A nanobody against a bacterial DUF5069 protein

The target is a bacterial protein containing a DUF5069 domain, and the binder is a nanobody.

Target sequence: MSTPIASFDLTQRPPRSPRSRLGGYAILPRMLDKGRAVLAGKNGEYHYDCGLDQHIIKFIGFDPAALSKELAAGKGDGEILEWLNANAKTPRTPWEIEAWSTYQDKRGPDSDAETLGFFAEKVGQFTKTREDIKTWFDFLDLDDHVSFGGKA

Starting nanobody: EVQLVESGGRLVRTGGSLRLSCAASGFTSSIDRVGWFRQAPGKEREVVAAITISSGSTTHASFVKGRFTISRDNAKNTVYLQMNSLKPEDTAVYYCAAALEYEDRRSREYDYWGQGTQVTVSS

Folding the sequences together gives this model.
Amino acid sequence: MSTPIASFDLTQRPPRSPRSRLGGYAILPRMLDKGRAVLAGKNGEYHYDCGLDQHIIKFIGFDPAALSKELAAGKGDGEILEWLNANAKTPRTPWEIEAWSTYQDKRGPDSDAETLGFFAEKVGQFTKTREDIKTWFDFLDLDDHVSFGGKA
Amino acid sequence: EVQLVESGGRLVRTGGSLRLSCAASGFTSSIDRVGWFRQAPGKEREVVAAITISSGSTTHASFVKGRFTISRDNAKNTVYLQMNSLKPEDTAVYYCAAALEYEDRRSREYDYWGQGTQVTVSS
Repeated sequence: MSTPIASFDLTQRPPRSPRSRLGGYAILPRMLDKGRAVLAGKNGEYHYDCGLDQHIIKFIGFDPAALSKELAAGKGDGEILEWLNANAKTPRTPWEIEAWSTYQDKRGPDSDAETLGFFAEKVGQFTKTREDIKTWFDFLDLDDHVSFGGKA
Repeated sequence: EVQLVESGGRLVRTGGSLRLSCAASGFTSSIDRVGWFRQAPGKEREVVAAITISSGSTTHASFVKGRFTISRDNAKNTVYLQMNSLKPEDTAVYYCAAALEYEDRRSREYDYWGQGTQVTVSS
């Protein structure tokens, strides 16, 4: 009989923002919230080991299935960070982590017309007036906000 | 815009094999996950298999365990579903769908869908 996994109920609230950091890593708190919620059967529409998560998986170099086993053991964020540091295929210095997280935080569509058009279409599904939604993380935060009862 | 075109669906006998293809065109650089789905008459659409383009990682539904394999051809922007040991229960329209690298919700995980290809398995 397995120990119950503490998790947010992602049918009632979003996971932490992709801008939240753990050990300096953007995306990581969100990935852990989703991983715990999947294990607890409370993930709603959120998906663990998605394209977003692949950014941090590749940056650190770890197996998301192995991480899921650590989460299933009931480990908290600090214990997970220790595990990641011990099992990283690509150990990173603090400045590399900060540079990577800042890049992720600011990543958005480039000057490419097709990418800009696609982004504008996605944002336009939520708002016709906001001009401050410029990055992919801005869009994810907006989508979370609106999906759980917020107004754009 | 991304366009997905499925091909390869046809009539086959129980125990037979079939390979489906999903060709992607248009703006494909943001696509990181491609999935195969199926929908039989009167049933809900269900995921069959998925592949993450950046890692090559695959997942398969338990009901196709060991019989279906998703794969991709890097050179052709094409994802395949190899279906072996086909059963009448596999009769469905098969859809390919693409998910973007920045999204992590299932209702928005697959934004682009093909029109589907019919697979019919006779007894």

The site spans several helices and a loop running through Glu45 to Gly51, and it mixes charged side chains with aromatic ones. The nanobody meets it mainly through CDR3, its third binding loop. Numbering is sequential along each chain and follows no antibody scheme. Every structure and binding verdict here is computed, and none is measured. Each mutant is made from and compared with the incumbent, the best design so far.

How would you rate leucine in place of Phe27, in the binder's CDR1?

Prediction: neutral, most likely. Phe27 lies against the target's Glu114 and Thr115, with a backbone hydrogen bond to Glu114. Leucine keeps only the packing against Glu114, so the ring seems dispensable.

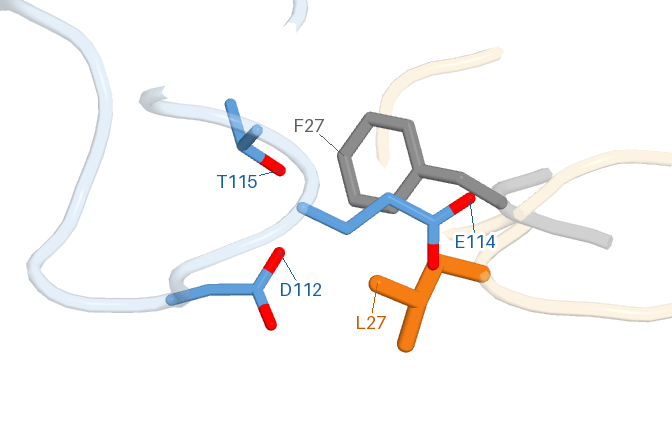
Leucine in place of Phe27 near target Asp112, Glu114 and Thr115, with the old side chain gray, the new one orange and target residues blue. In every panel, a dashed line is a polar contact in that particular model; the text counts only contacts that most of the models share.

Say we put lysine in place of Asp104, in CDR3. Gain, loss, or no real change in binding?

Prediction: a loss. Asp104 forms salt bridges with the target's Arg30 and Lys34, nestles against Cys50 and Leu52, and pairs backbones with His47. The mutant cannot be placed reliably, plausibly because lysine brings positive charge to an already positive spot.

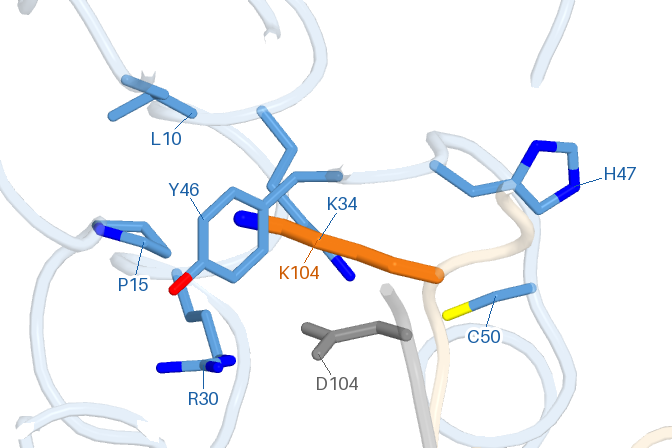
Lysine in place of Asp104, laid onto the earlier pose, with target Arg30, Lys34, His47 and Cys50.

Does tyrosine in place of Gly26, in CDR1, make the binder stick better?

Prediction: no, binding stays roughly where it was. Glycine only grazes the target's Glu114, whereas tyrosine rests against it and hydrogen-bonds to it. Contacts appear elsewhere too, so a busier interface need not be a better one.

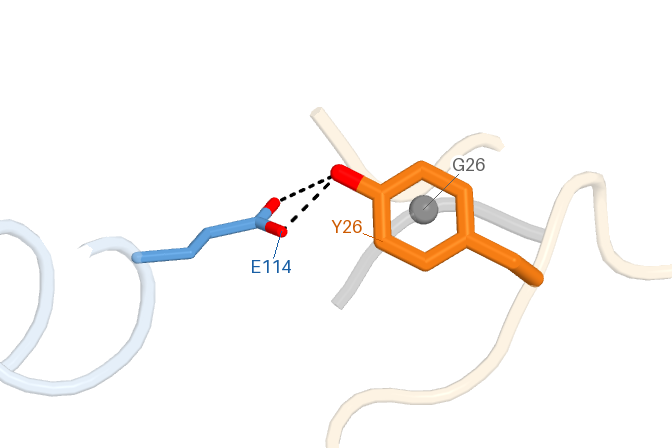
Tyrosine in place of Gly26, with target Glu114.

Could phenylalanine in place of Leu100 and isoleucine in place of Glu103, both in CDR3, cost the binder some grip?

Prediction: no, the grip stays as before. Position 100 loses its contact with the target's Phe118, while position 103 trades a salt bridge to target Lys122 for nonpolar contact with Phe139. The effects may cancel, or both may be small.

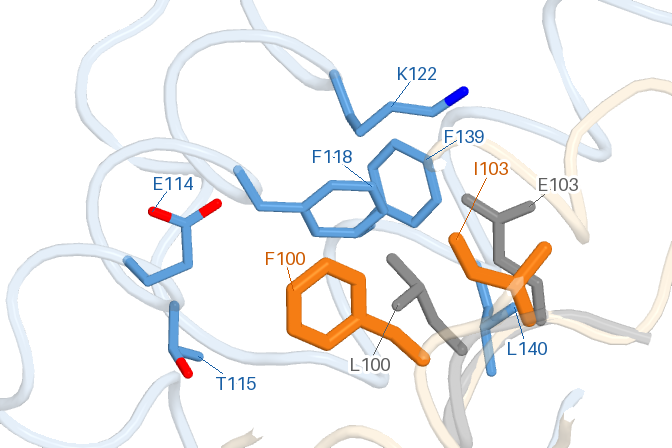
Phenylalanine in place of Leu100 and isoleucine in place of Glu103, with target Phe118, Lys122 and Phe139.

Would a mutant with alanine in place of Asp111 and leucine in place of Tyr112, at the end of CDR3, beat the incumbent?

Prediction: most likely, yes. Alanine gives up a salt bridge to the target's Lys122 and settles against Phe118, which leucine touches as tyrosine did. Binder Ser29 and Arg106 also gain contacts. A small nonpolar group may suit that aromatic surface, though the mutations are not tested separately. Both pass into the new incumbent.

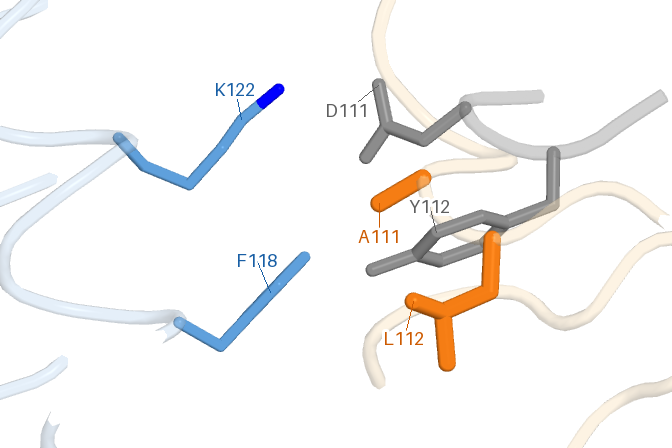
Alanine in place of Asp111 and leucine in place of Tyr112, with target Phe118 and Lys122.

Could threonine in place of Gly26 give the binder a tighter hold?

Prediction: no, the hold stays similar. Glycine brushes the target's Glu114, and threonine finds no lasting partner. Like tyrosine before it, threonine suggests that this CDR1 position matters little.

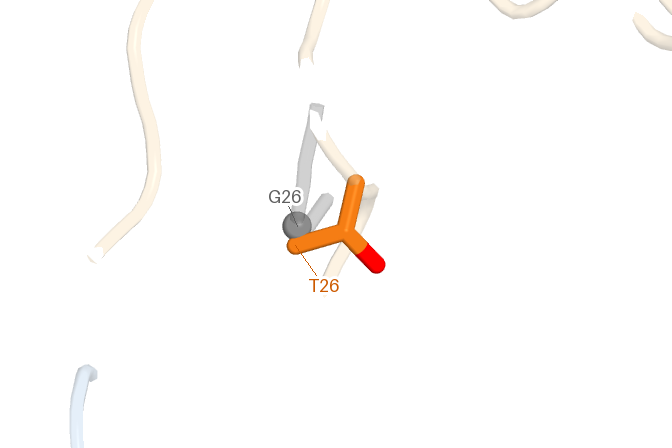
Threonine in place of Gly26, with the old binder laid onto the new pose and no target residue near enough to draw.

How would you rate alanine in place of Ser29, in CDR1, with aspartate in place of Ser54, in CDR2?

Prediction: neutral, most likely. Alanine drops a hydrogen bond to the target's Asp110, while aspartate turns a hydrogen bond with target Lys58 into a salt bridge. One may offset the other.

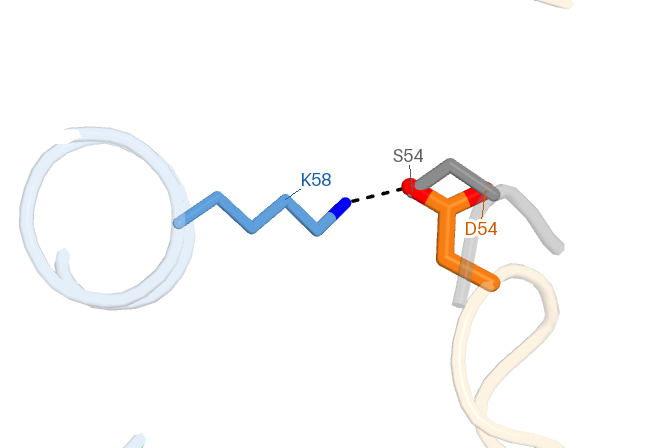
Aspartate in place of Ser54, with target Lys58.

Say we give CDR3 tryptophan in place of Tyr102 and valine in place of Asp104. Gain, loss, or no real change?

Prediction: a large loss. In the incumbent, Tyr102 hydrogen-bonds to the target's Arg107 and leans on Trp136, while Asp104 pairs with target Arg30 and Lys34. No trustworthy arrangement emerges for the mutant. Valine cannot form those salt bridges, a likely cause given the lysine result, but tryptophan's bulk may contribute.

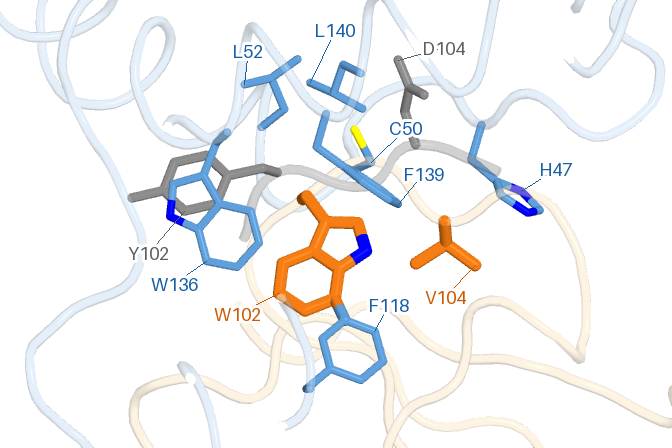
Tryptophan in place of Tyr102 and valine in place of Asp104, with target His47, Cys50, Leu52, Phe118 and Trp136.

What is your view of methionine in place of Glu103 with tyrosine in place of Leu112: does this CDR3 stick better?

Prediction: yes, binding improves. In the incumbent, Glu103 sits near the target's Asp143, acid beside acid. Methionine instead lies against target Trp136 and Phe139 and makes a backbone hydrogen bond with Leu52. The restored Tyr112 touches target Glu114, where leucine touched Phe118. Relieved repulsion and better packing are plausible reasons, although neither mutation is isolated, and the earlier pair containing Ile103 brought no gain. This mutant becomes the incumbent.

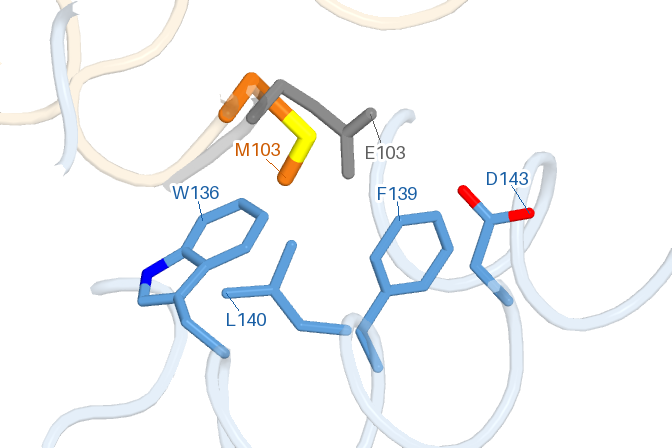
Methionine in place of Glu103, with target Trp136, Phe139, Leu140 and Asp143.

Could phenylalanine in place of Tyr102 cost the binder some of its grip?

Prediction: no, the grip is about the same. Removing the hydroxyl removes hydrogen bonds to the target's Gln104 and Arg107, but the ring stays against His55, Arg107, Trp136 and Phe137. The ring appears to do most of the work.

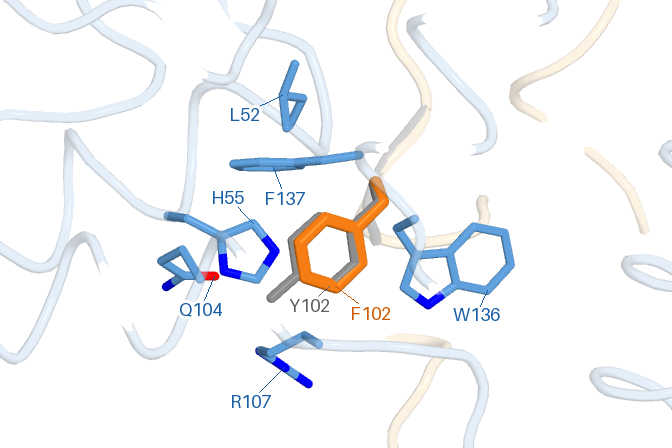
Phenylalanine in place of Tyr102, with target His55, Gln104, Arg107, Trp136 and Phe137.

Assuming we build arginine in place of Thr59, in CDR2, and lysine in place of Arg105, in CDR3, does the mutant beat the incumbent?

Prediction: probably not; they come out even. Arg59, like threonine, only skims the target near Asp49. Lys105 loses the salt bridge to target Glu45 but keeps the one to Asp143 and the hydrogen bond to Ser147, so either positive side chain seems adequate.

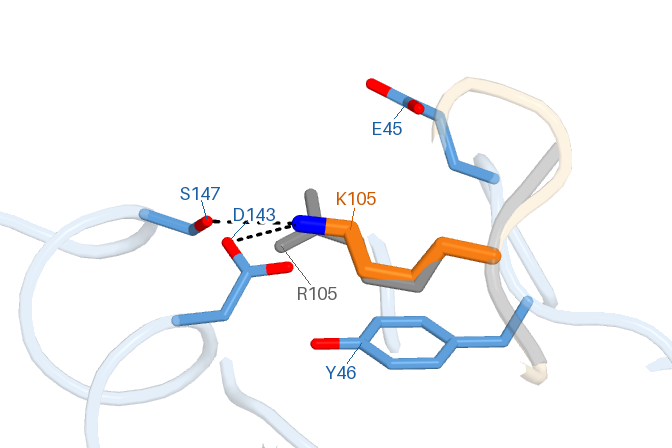
Lysine in place of Arg105, with target Glu45, Tyr46, Asp143 and Ser147.

Could arginine in place of both Glu101 and Tyr102, in CDR3, give a tighter hold?

Prediction: no, a far looser one. Glu101 has a salt bridge to the target's Arg107 and hydrogen bonds to Leu52 and His55, and Tyr102 fills the neighboring aromatic patch. In the mutant the binder shifts: Arg101 hardly reaches target Phe118, and Arg102 pairs with target Glu45 and Asp143. Repulsion from the target's Arg107 and loss of the ring may both drive the move.

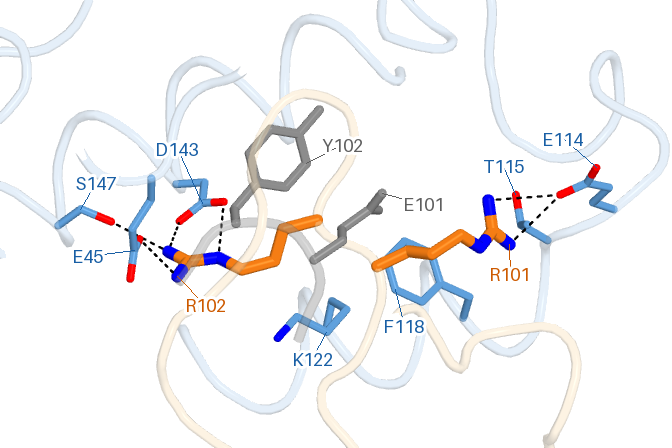
Arginine in place of Glu101 and Tyr102, with the old binder laid onto the new pose, near target Glu45, Phe118, Asp143 and Ser147.

How would you rate proline in place of Arg33, in CDR1, with threonine in place of Ser107, in CDR3?

Prediction: harmful, most likely. Proline loses arginine's hydrogen bond to the backbone of target Asp49, and nearby binder Asp32 loses a salt bridge to target Lys58. Threonine still hydrogen-bonds to target Glu45, though serine's backbone bond is gone. Proline's rigidity may disturb CDR1, but the pairing leaves that unproven.

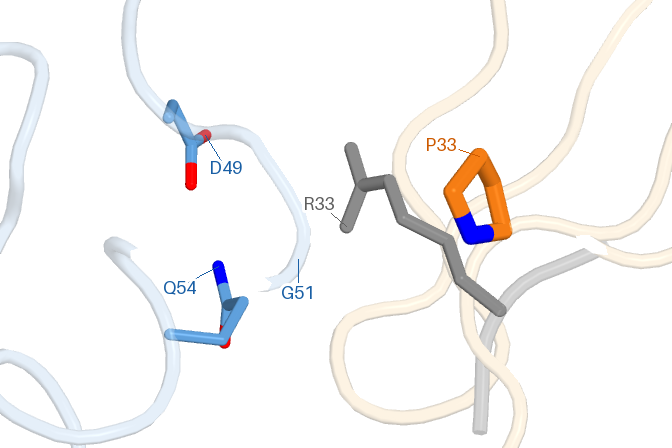
Proline in place of Arg33, with target Asp49, Gly51 and Gln54.

Say we engineer arginine in place of Thr52, in CDR2. Gain, loss, or no real change?

Prediction: a large gain. Threonine simply rests against the target's Gln54. Arginine keeps that contact and reaches target Asp49, making a salt bridge to its side chain and a hydrogen bond to its backbone. Length and positive charge probably explain the benefit, which survives the loss of bonds made by binder Asp32, Arg33 and Glu101. This single mutation gives us a new incumbent.

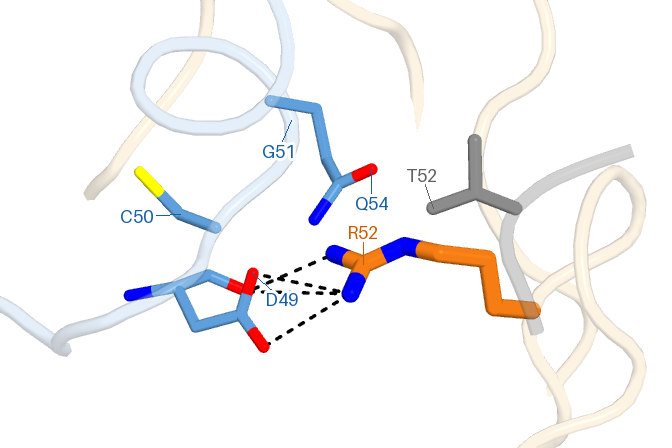
Arginine in place of Thr52, with target Asp49, Cys50, Gly51 and Gln54.

Does tyrosine in place of Asp32, in CDR1, with phenylalanine in place of Tyr102, make the binder stick better?

Prediction: no, binding worsens. Tyr32 keeps aspartate's contact with target Gly51, hydrogen-bonds to its backbone and reaches Cys50. Phe102, however, loses the hydroxyl's bonds and its packing against target His55, Gln104 and Phe137, and binder Arg52 leaves target Gln54. Phenylalanine alone was tolerated, so suspicion falls on the bulky Tyr32, although that earlier design lacked Arg52.

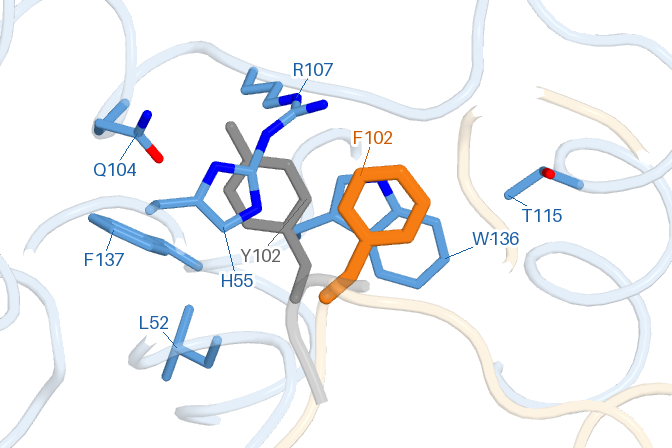
Phenylalanine in place of Tyr102, with target His55, Gln104, Arg107, Trp136 and Phe137.

Could glutamine in place of Arg106, in CDR3, cost the binder some grip?

Prediction: no, the grip stays as before. Packing against the target's His47 goes, but the backbone pairing with Glu45 remains. This position seems to work mostly through its main chain.

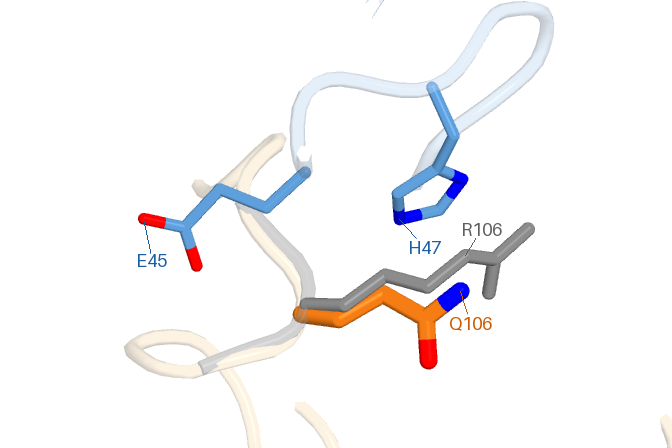
Glutamine in place of Arg106, with target Glu45 and His47.

The best design overall carries arginine in place of Thr52, methionine in place of Glu103 and alanine in place of Asp111, with Tyr112 as it began. It is predicted to bind far better than the start, and its interface is modelled with confidence.

Final nanobody: EVQLVESGGRLVRTGGSLRLSCAASGFTSSIDRVGWFRQAPGKEREVVAAIRISSGSTTHASFVKGRFTISRDNAKNTVYLQMNSLKPEDTAVYYCAAALEYMDRRSREYAYWGQGTQVTVSS

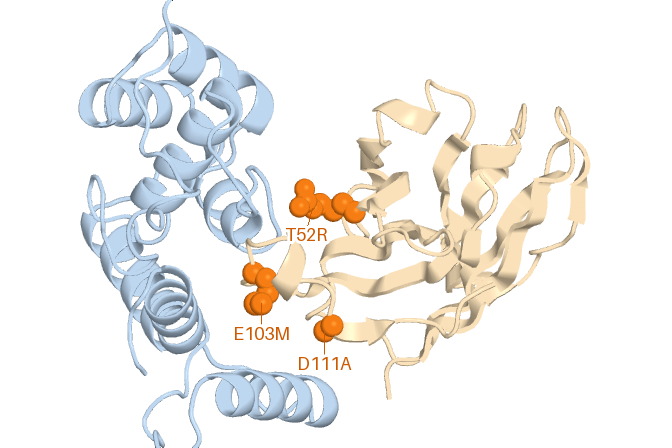
The whole final complex, with the target pale blue, the binder pale orange and side chains that differ from the start as orange spheres.

So what does this target want from a binder? The predictions favor a CDR3 that sets nonpolar packing beside matched charges. That means an aromatic ring at 102 against target Arg107 and Trp136, aspartate at 104 facing target Arg30 and Lys34, and arginine or lysine at 105 near target Asp143. Methionine at 103, against target Trp136 and Phe139, and alanine at 111, against target Phe118, are favored too, though each arrives with a companion mutation. The clearest single preference is in CDR2, for a long, positive arginine at 52 that reaches target Asp49.

Binder positions 26, 27 and 106 tolerate the substitutions tried. The predictions disfavor lysine at 104 and, on the evidence of paired mutations, valine at 104 with tryptophan at 102, arginines at 101 and 102, proline at 33 with threonine at 107, and tyrosine at 32 with phenylalanine at 102.